Substitutions in a nanobody against a RES domain-containing protein

The target is a RES domain-containing protein from Pseudomonadota, possibly just one domain of it.

Target sequence: MEVRNTQQRLEVAAIHRWSVAQVRLGLLEESPNWDADSPWHNSRFRDPASGQAWVVYVADHAWSGEVRLLDGRAPG

Starting nanobody binder, numbered sequentially rather than by an antibody scheme: QVKLQQSGGGLVQPGGSLRLSCAASESIYSEDILGWYRQAPGNQRELVATIPEGGLPLYADSVKGRFTISRDNAKNTVYLQMNNLEPGDTAVYYCNLIRMYSRDNLDAYWGQGTQVTVSS

Co-folded model of the target and the binder:
Amino acid sequence: MEVRNTQQRLEVAAIHRWSVAQVRLGLLEESPNWDADSPWHNSRFRDPASGQAWVVYVADHAWSGEVRLLDGRAPG
Amino acid sequence: QVKLQQSGGGLVQPGGSLRLSCAASESIYSEDILGWYRQAPGNQRELVATIPEGGLPLYADSVKGRFTISRDNAKNTVYLQMNNLEPGDTAVYYCNLIRMYSRDNLDAYWGQGTQVTVSS
């Protein structure tokens, strides 16, 4: 999976939309509120076929959000 | 209501190339999420490539650098160019269109599938 680290607002939004759609299709796993200490809404997504995971921090008017790749580590 | 008609595919030797096409019966919206999936016998369907809104293509690690997804909105068509094919690429390939109306409401449309066989 070629999901990439980014803080570009449009890229964060596109990856988030794609990730949510894949969860609804049963192709990704989602852990909502994965970073519970963050003031930003966030979810961790995981591809069970590859083990790749990433967290999306949702943008607001003050911040573009972020997609951050994870090293396949367990939540936390 | 969107019908996806696939074409392309077939038998090819290792190292060869194929291009898959998927024509939509209606206009493809810029925000539609287009993708290609594949399924080999005995395996779960897996993502091959997707091109979501914003033109950011994403690929499975096993095909990165060899496959290219593209879209031609004027022709309502999505393509998968497959280069340097390997026997492990043998599968039925499906195109997919996801139309999201809201965060909680989407329609997913699937093509009929096309066989790709990579064998010497």

All structures and changes in binding here come from computation, not measurement.

By your best estimate, does Leu56Tyr/Leu106Ile strengthen, weaken or preserve the nanobody's binding?

Prediction: Preserves it, so the starting design remains the parent sequence. In CDR2, Leu56 rests against target Arg4, whereas Tyr56 hydrogen-bonds to target Glu11. In CDR3, Ile106 keeps target Arg24 and trades Ala21 for Leu25. The exchanges seem roughly even.

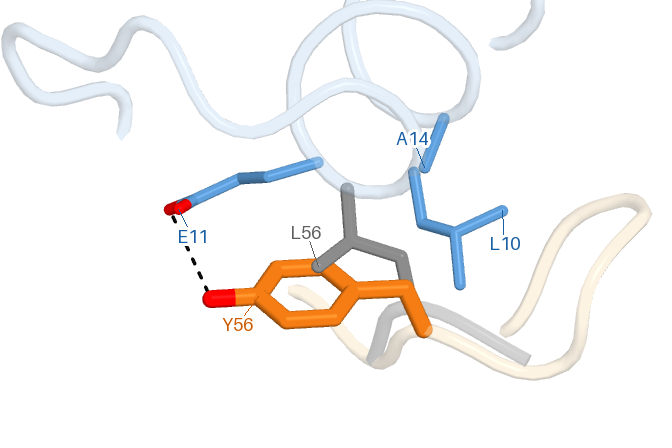
Leu56Tyr near target Leu10, Glu11 and Ala14, with the old binder overlaid on the new pose, the old side chain gray, the new orange and target residues blue. In every panel, a dashed line is a polar contact in that particular model; some don't hold up in repeat predictions, and the text doesn't count them.

Would the binder bind better or worse after Leu56Asp/Asp104Thr?

Prediction: Neither, and the parent sequence stays. Asp56 gives up target Arg4 and finds no lasting partner, suggesting that Leu56 contributes little at this stage. In CDR3, Thr104 keeps the hydrogen bond to target Arg24, which uses the binder's backbone.

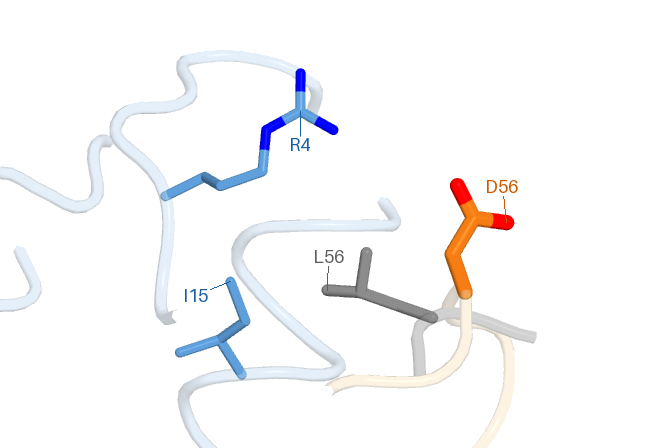
Leu56Asp beside target Arg4 and Ile15.

Is Leu56Arg/Leu106Pro an upgrade over the parent sequence for binding?

Prediction: No, it's a downgrade. The variant cannot be placed reliably on the target, so its contacts are unknown. Arg56 might repel target Arg4, or proline might distort CDR3 where Leu106 meets target Ala21 and Arg24.

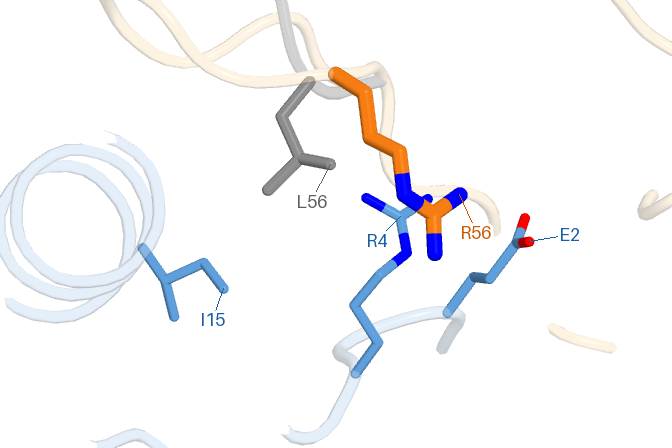
Leu56Arg overlaid on the earlier design's pose, near target Glu2, Arg4 and Ile15.

Assume Leu56Phe/Tyr59Asn is introduced. Is binding expected to drop?

Prediction: No, it rises, and this variant becomes the parent sequence. Phe56 leaves target Arg4 to lie against Leu10, Glu11 and Ala14. Its CDR2 neighbor Asn59 retains the backbone-to-backbone hydrogen bond with target Glu2. The ring's broader nonpolar contact is a plausible cause, though neither substitution is tested alone.

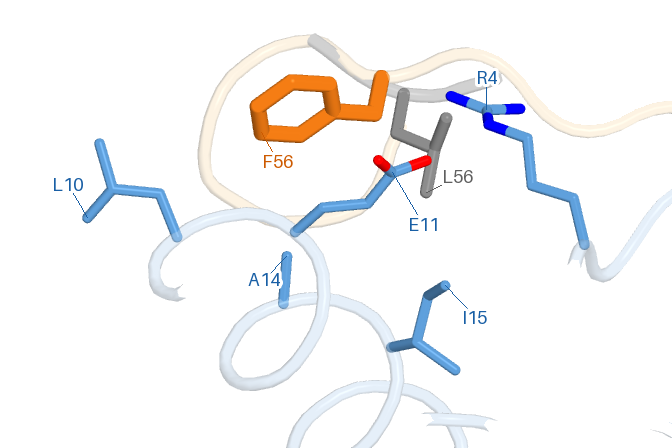
Leu56Phe among target Arg4, Leu10, Glu11, Ala14 and Ile15.

Is Phe56Gly/Pro57Tyr a neutral change as far as binding goes?

Prediction: No, it's detrimental. Glycine surrenders the ring's contacts, and Tyr57, replacing a proline with no stable partner, only grazes target Glu11. Binder Pro52 also loses target Trp18, and Asn59 its bond to target Glu2, perhaps because CDR2 becomes more flexible.

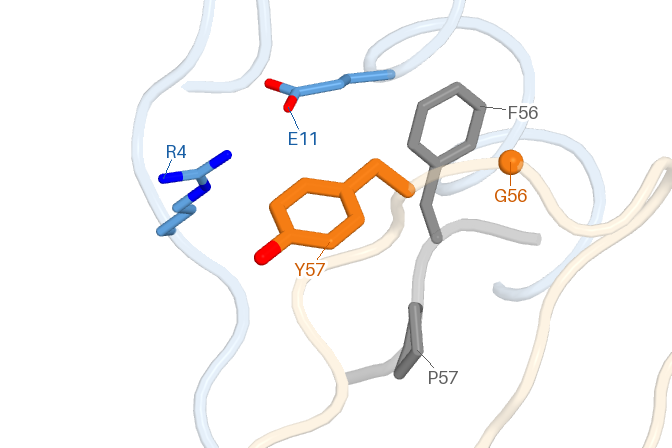
Phe56Gly/Pro57Tyr near target Arg4 and Glu11, with the old binder overlaid on the new pose.

How would you classify the effect of Phe56Tyr on affinity: enhancing, neutral or detrimental?

Prediction: Detrimental. Tyr56 keeps target Glu11 but loses Leu10 and Ala14. The only difference is a hydroxyl, which presumably keeps the ring from settling on that nonpolar patch. This fits tyrosine's earlier failure to improve on leucine.

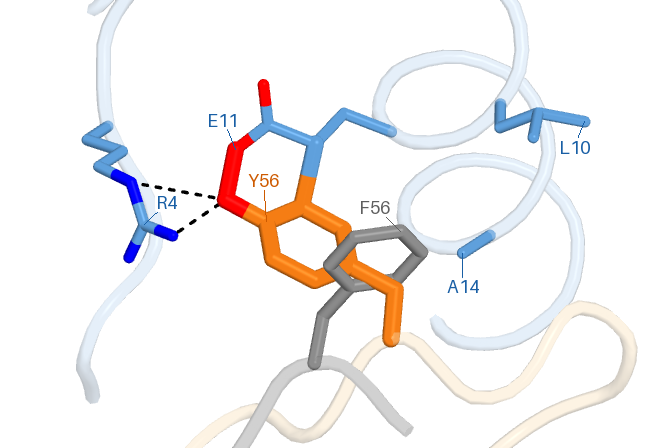
Phe56Tyr beside target Arg4, Leu10, Glu11 and Ala14.

Would you estimate that Leu58Thr/Arg103Pro strengthens, weakens or preserves binding?

Prediction: Weakens it greatly, and no trustworthy pose emerges. In the parent sequence, Leu58 of CDR2 leans on target Trp18, while Arg103 of CDR3 touches target Val20 and forms a salt bridge with Glu30. Smaller, polar threonine may cover tryptophan poorly, and proline removes the charge and constrains the loop. Either could be responsible.

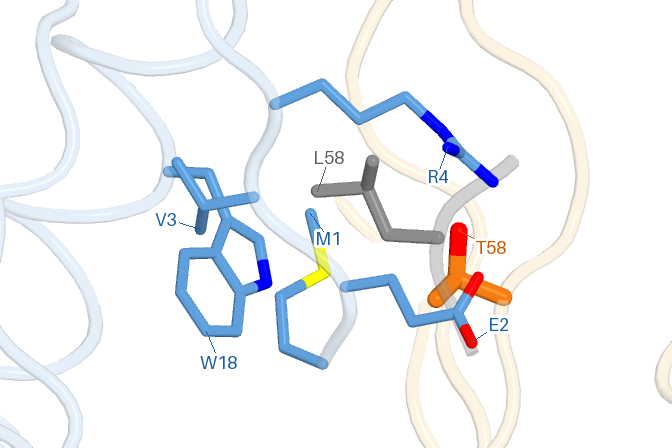
Leu58Thr near target Met1, Glu2, Val3, Arg4 and Trp18.

Does the binder bind better or worse with Pro52Leu/Leu58Ile?

Prediction: Better, and both substitutions are carried forward. In CDR2, Leu52 keeps target Ala14 and Trp18 and adds Ile15. Ile58 holds target Trp18 while reaching Met1, Glu2 and Val3. Fuller hydrophobic packing between the target's helix and its N-terminus probably outweighs framework Tyr37's lost contact with target Leu27.

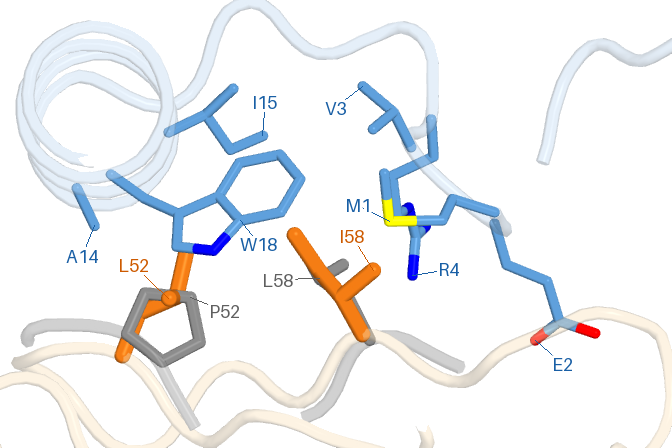
Pro52Leu/Leu58Ile with target Met1 through Arg4, Ala14, Ile15 and Trp18.

For binding, is Asp104Pro/Leu106Phe an upgrade?

Prediction: No, a downgrade. Pro104 retains the backbone bond to target Arg24, and Phe106 adds target Leu25 to Ala21 and Arg24. Elsewhere, however, binder Glu31, Phe56 and Met100 lose target Arg17, Leu10 and Ala21, respectively. A stiffer, bulkier CDR3 may shift the whole binder.

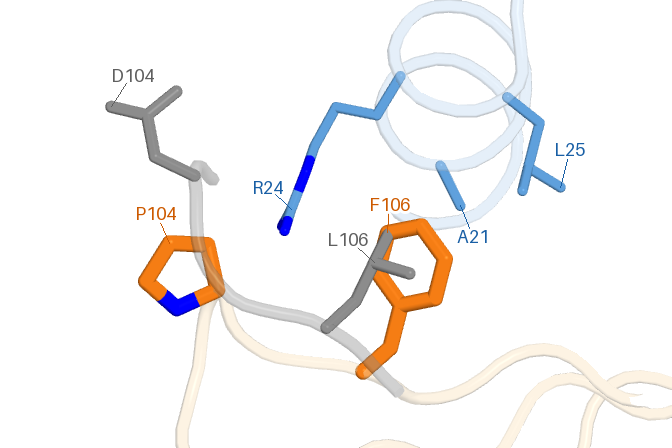
Asp104Pro/Leu106Phe beside target Ala21, Arg24 and Leu25.

Suppose Ile33Leu/Leu52Ile is introduced. Is binding predicted to drop?

Prediction: Yes, it drops. Ile33 of CDR1 sits against target Trp18, whereas Leu33 only brushes Arg17, Trp18 and Ala21. Ile52 keeps leucine's partners, target Ala14, Ile15 and Trp18. Both swaps preserve size and hydrophobicity, so shape appears to matter, most visibly at position 33.

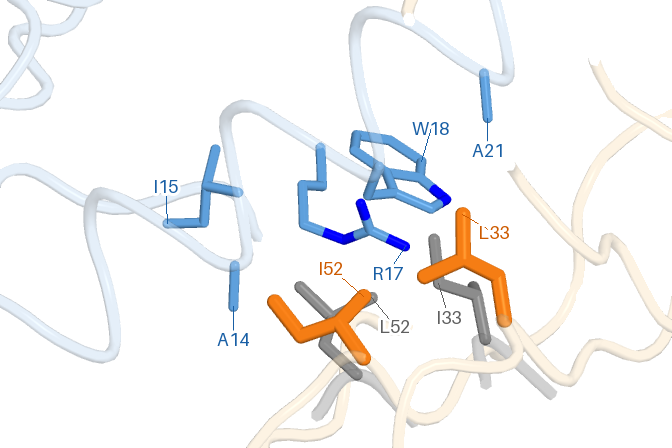
Ile33Leu/Leu52Ile among target Ala14, Ile15, Arg17, Trp18 and Ala21.

Is Glu53Tyr/Phe56Ile neutral for binding?

Prediction: No, it's detrimental. Glu53 of CDR2 contacts target Ala14 and forms a salt bridge with Arg17, but uncharged Tyr53 merely skims Ala14. Ile56 keeps target Glu11 without Leu10 or Ala14. A new hydrogen bond from binder Arg103 to target His16 apparently cannot compensate.

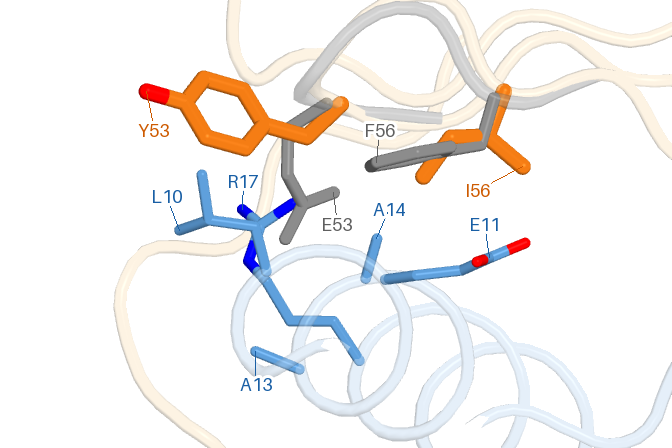
Glu53Tyr/Phe56Ile near target Leu10, Glu11, Ala13, Ala14 and Arg17.

Is the effect of Phe56Leu/Ile58Lys on affinity enhancing, neutral or detrimental?

Prediction: Detrimental. Of the ring's partners, Leu56 retains only target Glu11. Lys58 gains a salt bridge with target Glu11 and a hydrogen bond to the Glu2 backbone, but abandons Val3 and Trp18 and approaches positively charged Arg4. The new polar contacts seem a poor exchange for hydrophobic packing.

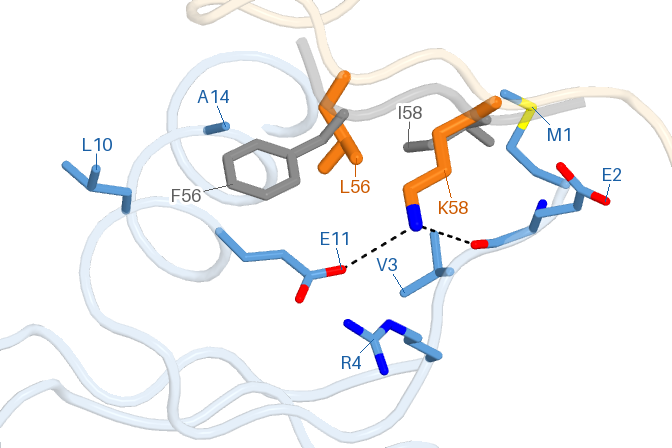
Phe56Leu/Ile58Lys with target Met1 through Arg4, Leu10, Glu11 and Ala14.

What is your estimate for Ile33Ala/Phe56Glu: does it strengthen, weaken or preserve binding?

Prediction: Weakens it greatly. Ala33 scarcely reaches target Trp18. Glu56 exchanges the ring's packing for a salt bridge with target Arg4, but lies near the like charge of Glu11. Binder Glu31 also loses target Arg17, and Arg103 loses target Val20 and Glu30, suggesting disruption across the CDR loops.

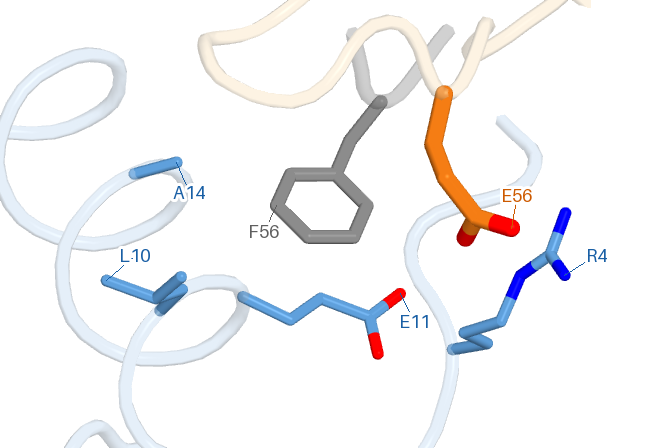
Phe56Glu among target Arg4, Leu10, Glu11 and Ala14.

Would binding be better or worse after Phe56Met/Arg103Gly?

Prediction: Worse, apparently. Flexible Met56 keeps target Glu11 and finds Arg4 and Ile15 in place of Leu10 and Ala14. Gly103 has no side chain to reach target Val20 or pair with Glu30. That uncompensated loss is a likely cause, though methionine may share the blame.

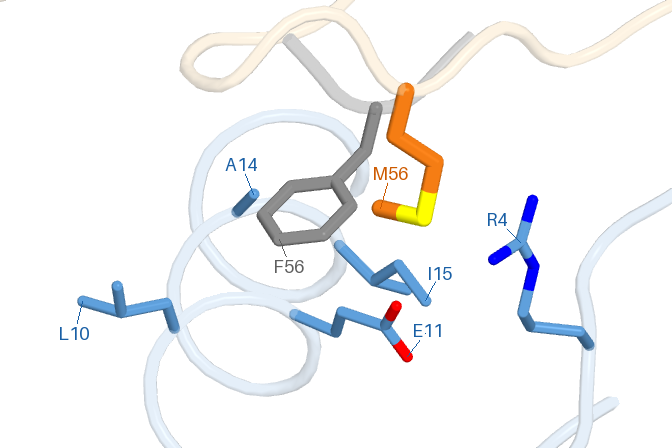
Phe56Met near target Arg4, Leu10, Glu11, Ala14 and Ile15.

Does Glu53Asn/Asp104Asn upgrade the parent sequence's binding?

Prediction: No, it's a downgrade. Asn53 still touches target Ala14 but loses the salt bridge to Arg17, while Asn104 keeps the backbone bond to target Arg24. Since threonine at 104 is tolerated in an earlier variant, the missing charge at 53 is the likelier explanation.

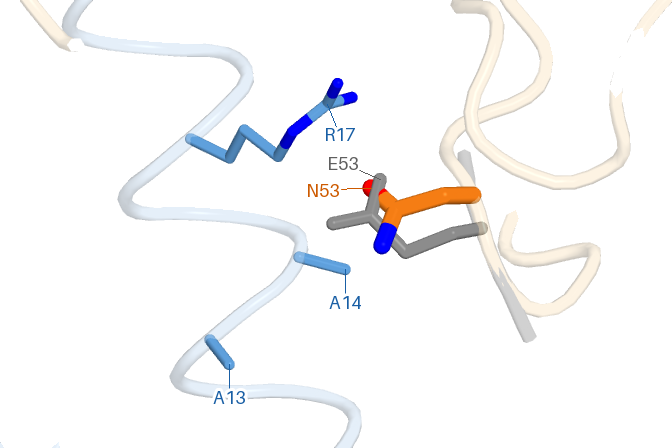
Glu53Asn beside target Ala13, Ala14 and Arg17.

Assume Ile58Lys/Asn59Tyr is introduced. Should binding drop?

Prediction: Yes, it drops. Lys58 again pairs with target Glu11, sits near Arg4 and forfeits Val3 and Trp18. Tyr59 lacks the backbone bond to target Glu2, and a new salt bridge from binder Asp104 to target Arg24 does not rescue the variant. Tyrosine makes that backbone bond in the starting design, so suspicion falls on lysine.

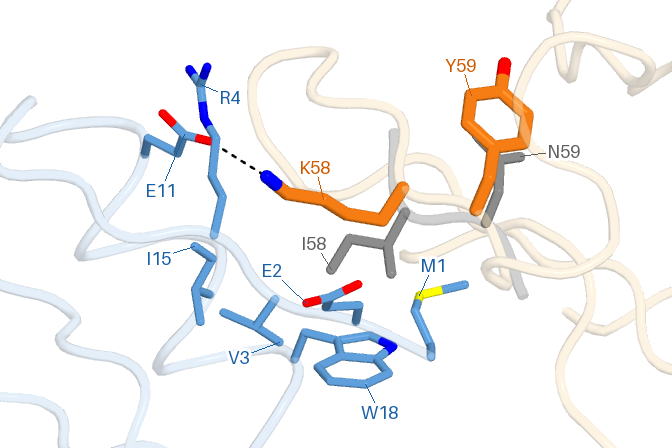
Ile58Lys/Asn59Tyr with target Met1 through Arg4, Glu11, Ile15 and Trp18.

Is Phe56Leu/Ala108Ile a neutral change for binding?

Prediction: No, it's beneficial, and this variant becomes the parent sequence. In CDR3, Ala108 hardly reaches target Leu25, whereas the larger Ile108 nestles against it. Leu56 keeps target Glu11 and exchanges Leu10 and Ala14 for Ile15. Binder Asn59 and Asp61 add hydrogen bonds to target Glu2 and the Met1 backbone, respectively. The gain may come from Ile108, but it is not isolated. Phenylalanine at 56 is evidently dispensable here.

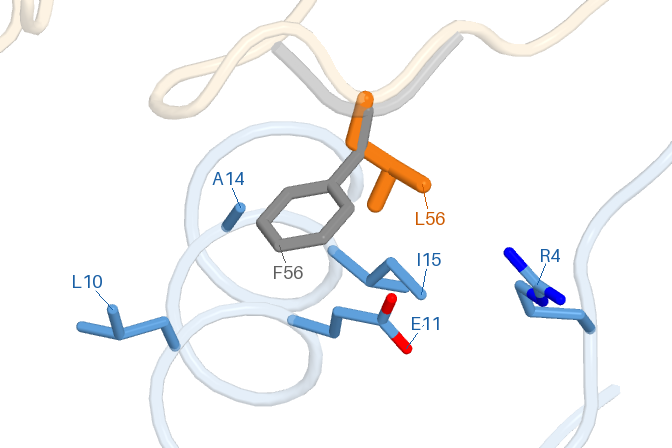
Phe56Leu among target Arg4, Leu10, Glu11, Ala14 and Ile15.

Would you class the effect of Glu31Phe on affinity as enhancing, neutral or detrimental?

Prediction: Enhancing, and the substitution is kept. Glu31 of CDR1 hydrogen-bonds through its backbone to target Arg17, while Phe31 has no persistent target contact, so the benefit looks indirect. Binder Asp32 gains a salt bridge with target Arg17, Glu53 lies closer against that arginine, and Thr50 switches from packing to hydrogen bonding with target Trp18. These shifts may outweigh binder Leu56 losing target Glu11 and Asn59 losing its added bond.

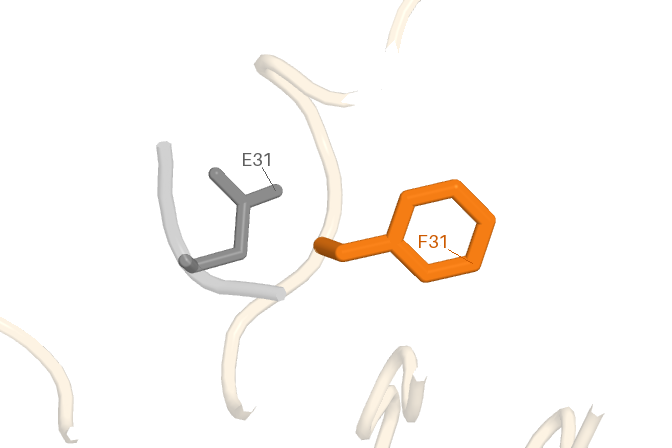
Glu31Phe with the old binder overlaid on the new pose and no target residue near enough to draw.

By your estimate, does Ile33Pro/Leu52Tyr strengthen, weaken or preserve binding?

Prediction: Weakens it greatly. Pro33 keeps target Trp18 and adds Ala21, while Tyr52 keeps target Ala14 and Trp18 but loses Ile15. Binder Glu53 loses its salt bridge to target Arg17, and framework Leu47 leaves target Trp18. A bulky ring and a constrained backbone may misalign the loops around the helix.

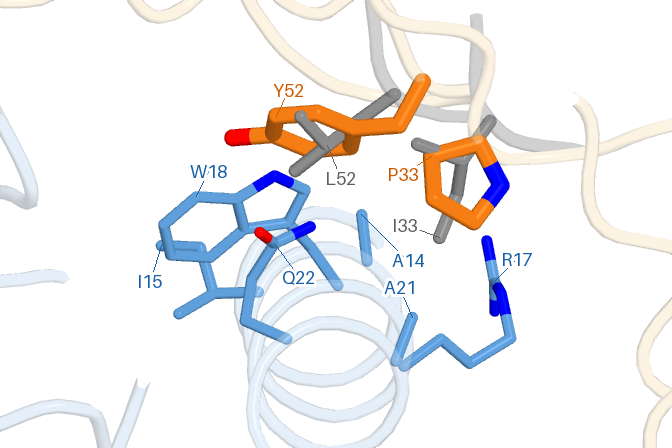
Ile33Pro/Leu52Tyr among target Ala14, Ile15, Arg17, Trp18, Ala21 and Gln22.

The best design overall carries Glu31Phe/Pro52Leu/Leu58Ile/Tyr59Asn/Ala108Ile, with position 56 back at leucine. It is predicted to bind far better than the starting design, and its interface is modelled with confidence.

Final sequence: QVKLQQSGGGLVQPGGSLRLSCAASESIYSFDILGWYRQAPGNQRELVATILEGGLPINADSVKGRFTISRDNAKNTVYLQMNNLEPGDTAVYYCNLIRMYSRDNLDIYWGQGTQVTVSS

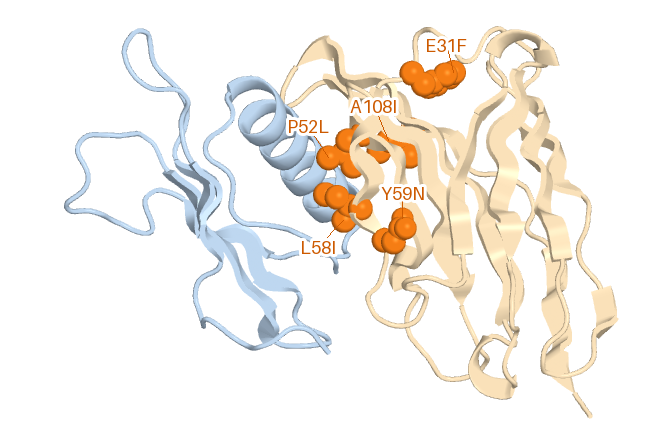
The final complex, with the target pale blue, the binder pale orange and side chains that differ from the start as orange spheres.

Against this target, the predictions favor well-fitted aliphatic side chains around its helix. Binder Ile33, Leu47, Leu52 and Ile58 surround target Trp18, with Leu52 and Leu56 covering target Ile15. Farther along, binder Tyr37, Ile98, Ile108 and Trp110 gather on target Leu25, while Met100 meets target Arg17 and Val20, and Leu106 meets target Ala21 and Arg24. Position 56 is more adaptable, with phenylalanine or leucine in the improved variants.

Around this core, the predictions favor acidic side chains at binder positions 32 and 53 facing target Arg17, arginine at 103 facing target Glu30, and hydrogen bonds from Tyr37 to target Gln22 and from the backbone of position 59 to target Glu2. Phenylalanine is preferred over glutamate at 31, apparently for its effect on neighboring residues.

The predictions disfavor replacing Ile33 or Leu52, lysine or threonine at 58, removing the charge at 53 or 103, and proline at 103, 104 or 106. Those warnings rest on paired substitutions, so individual blame is uncertain. New salt bridges from 56 or 58 do not appear to repay lost hydrophobic contact, perhaps because target Arg4 and Glu11 put a like charge near whichever charge arrives.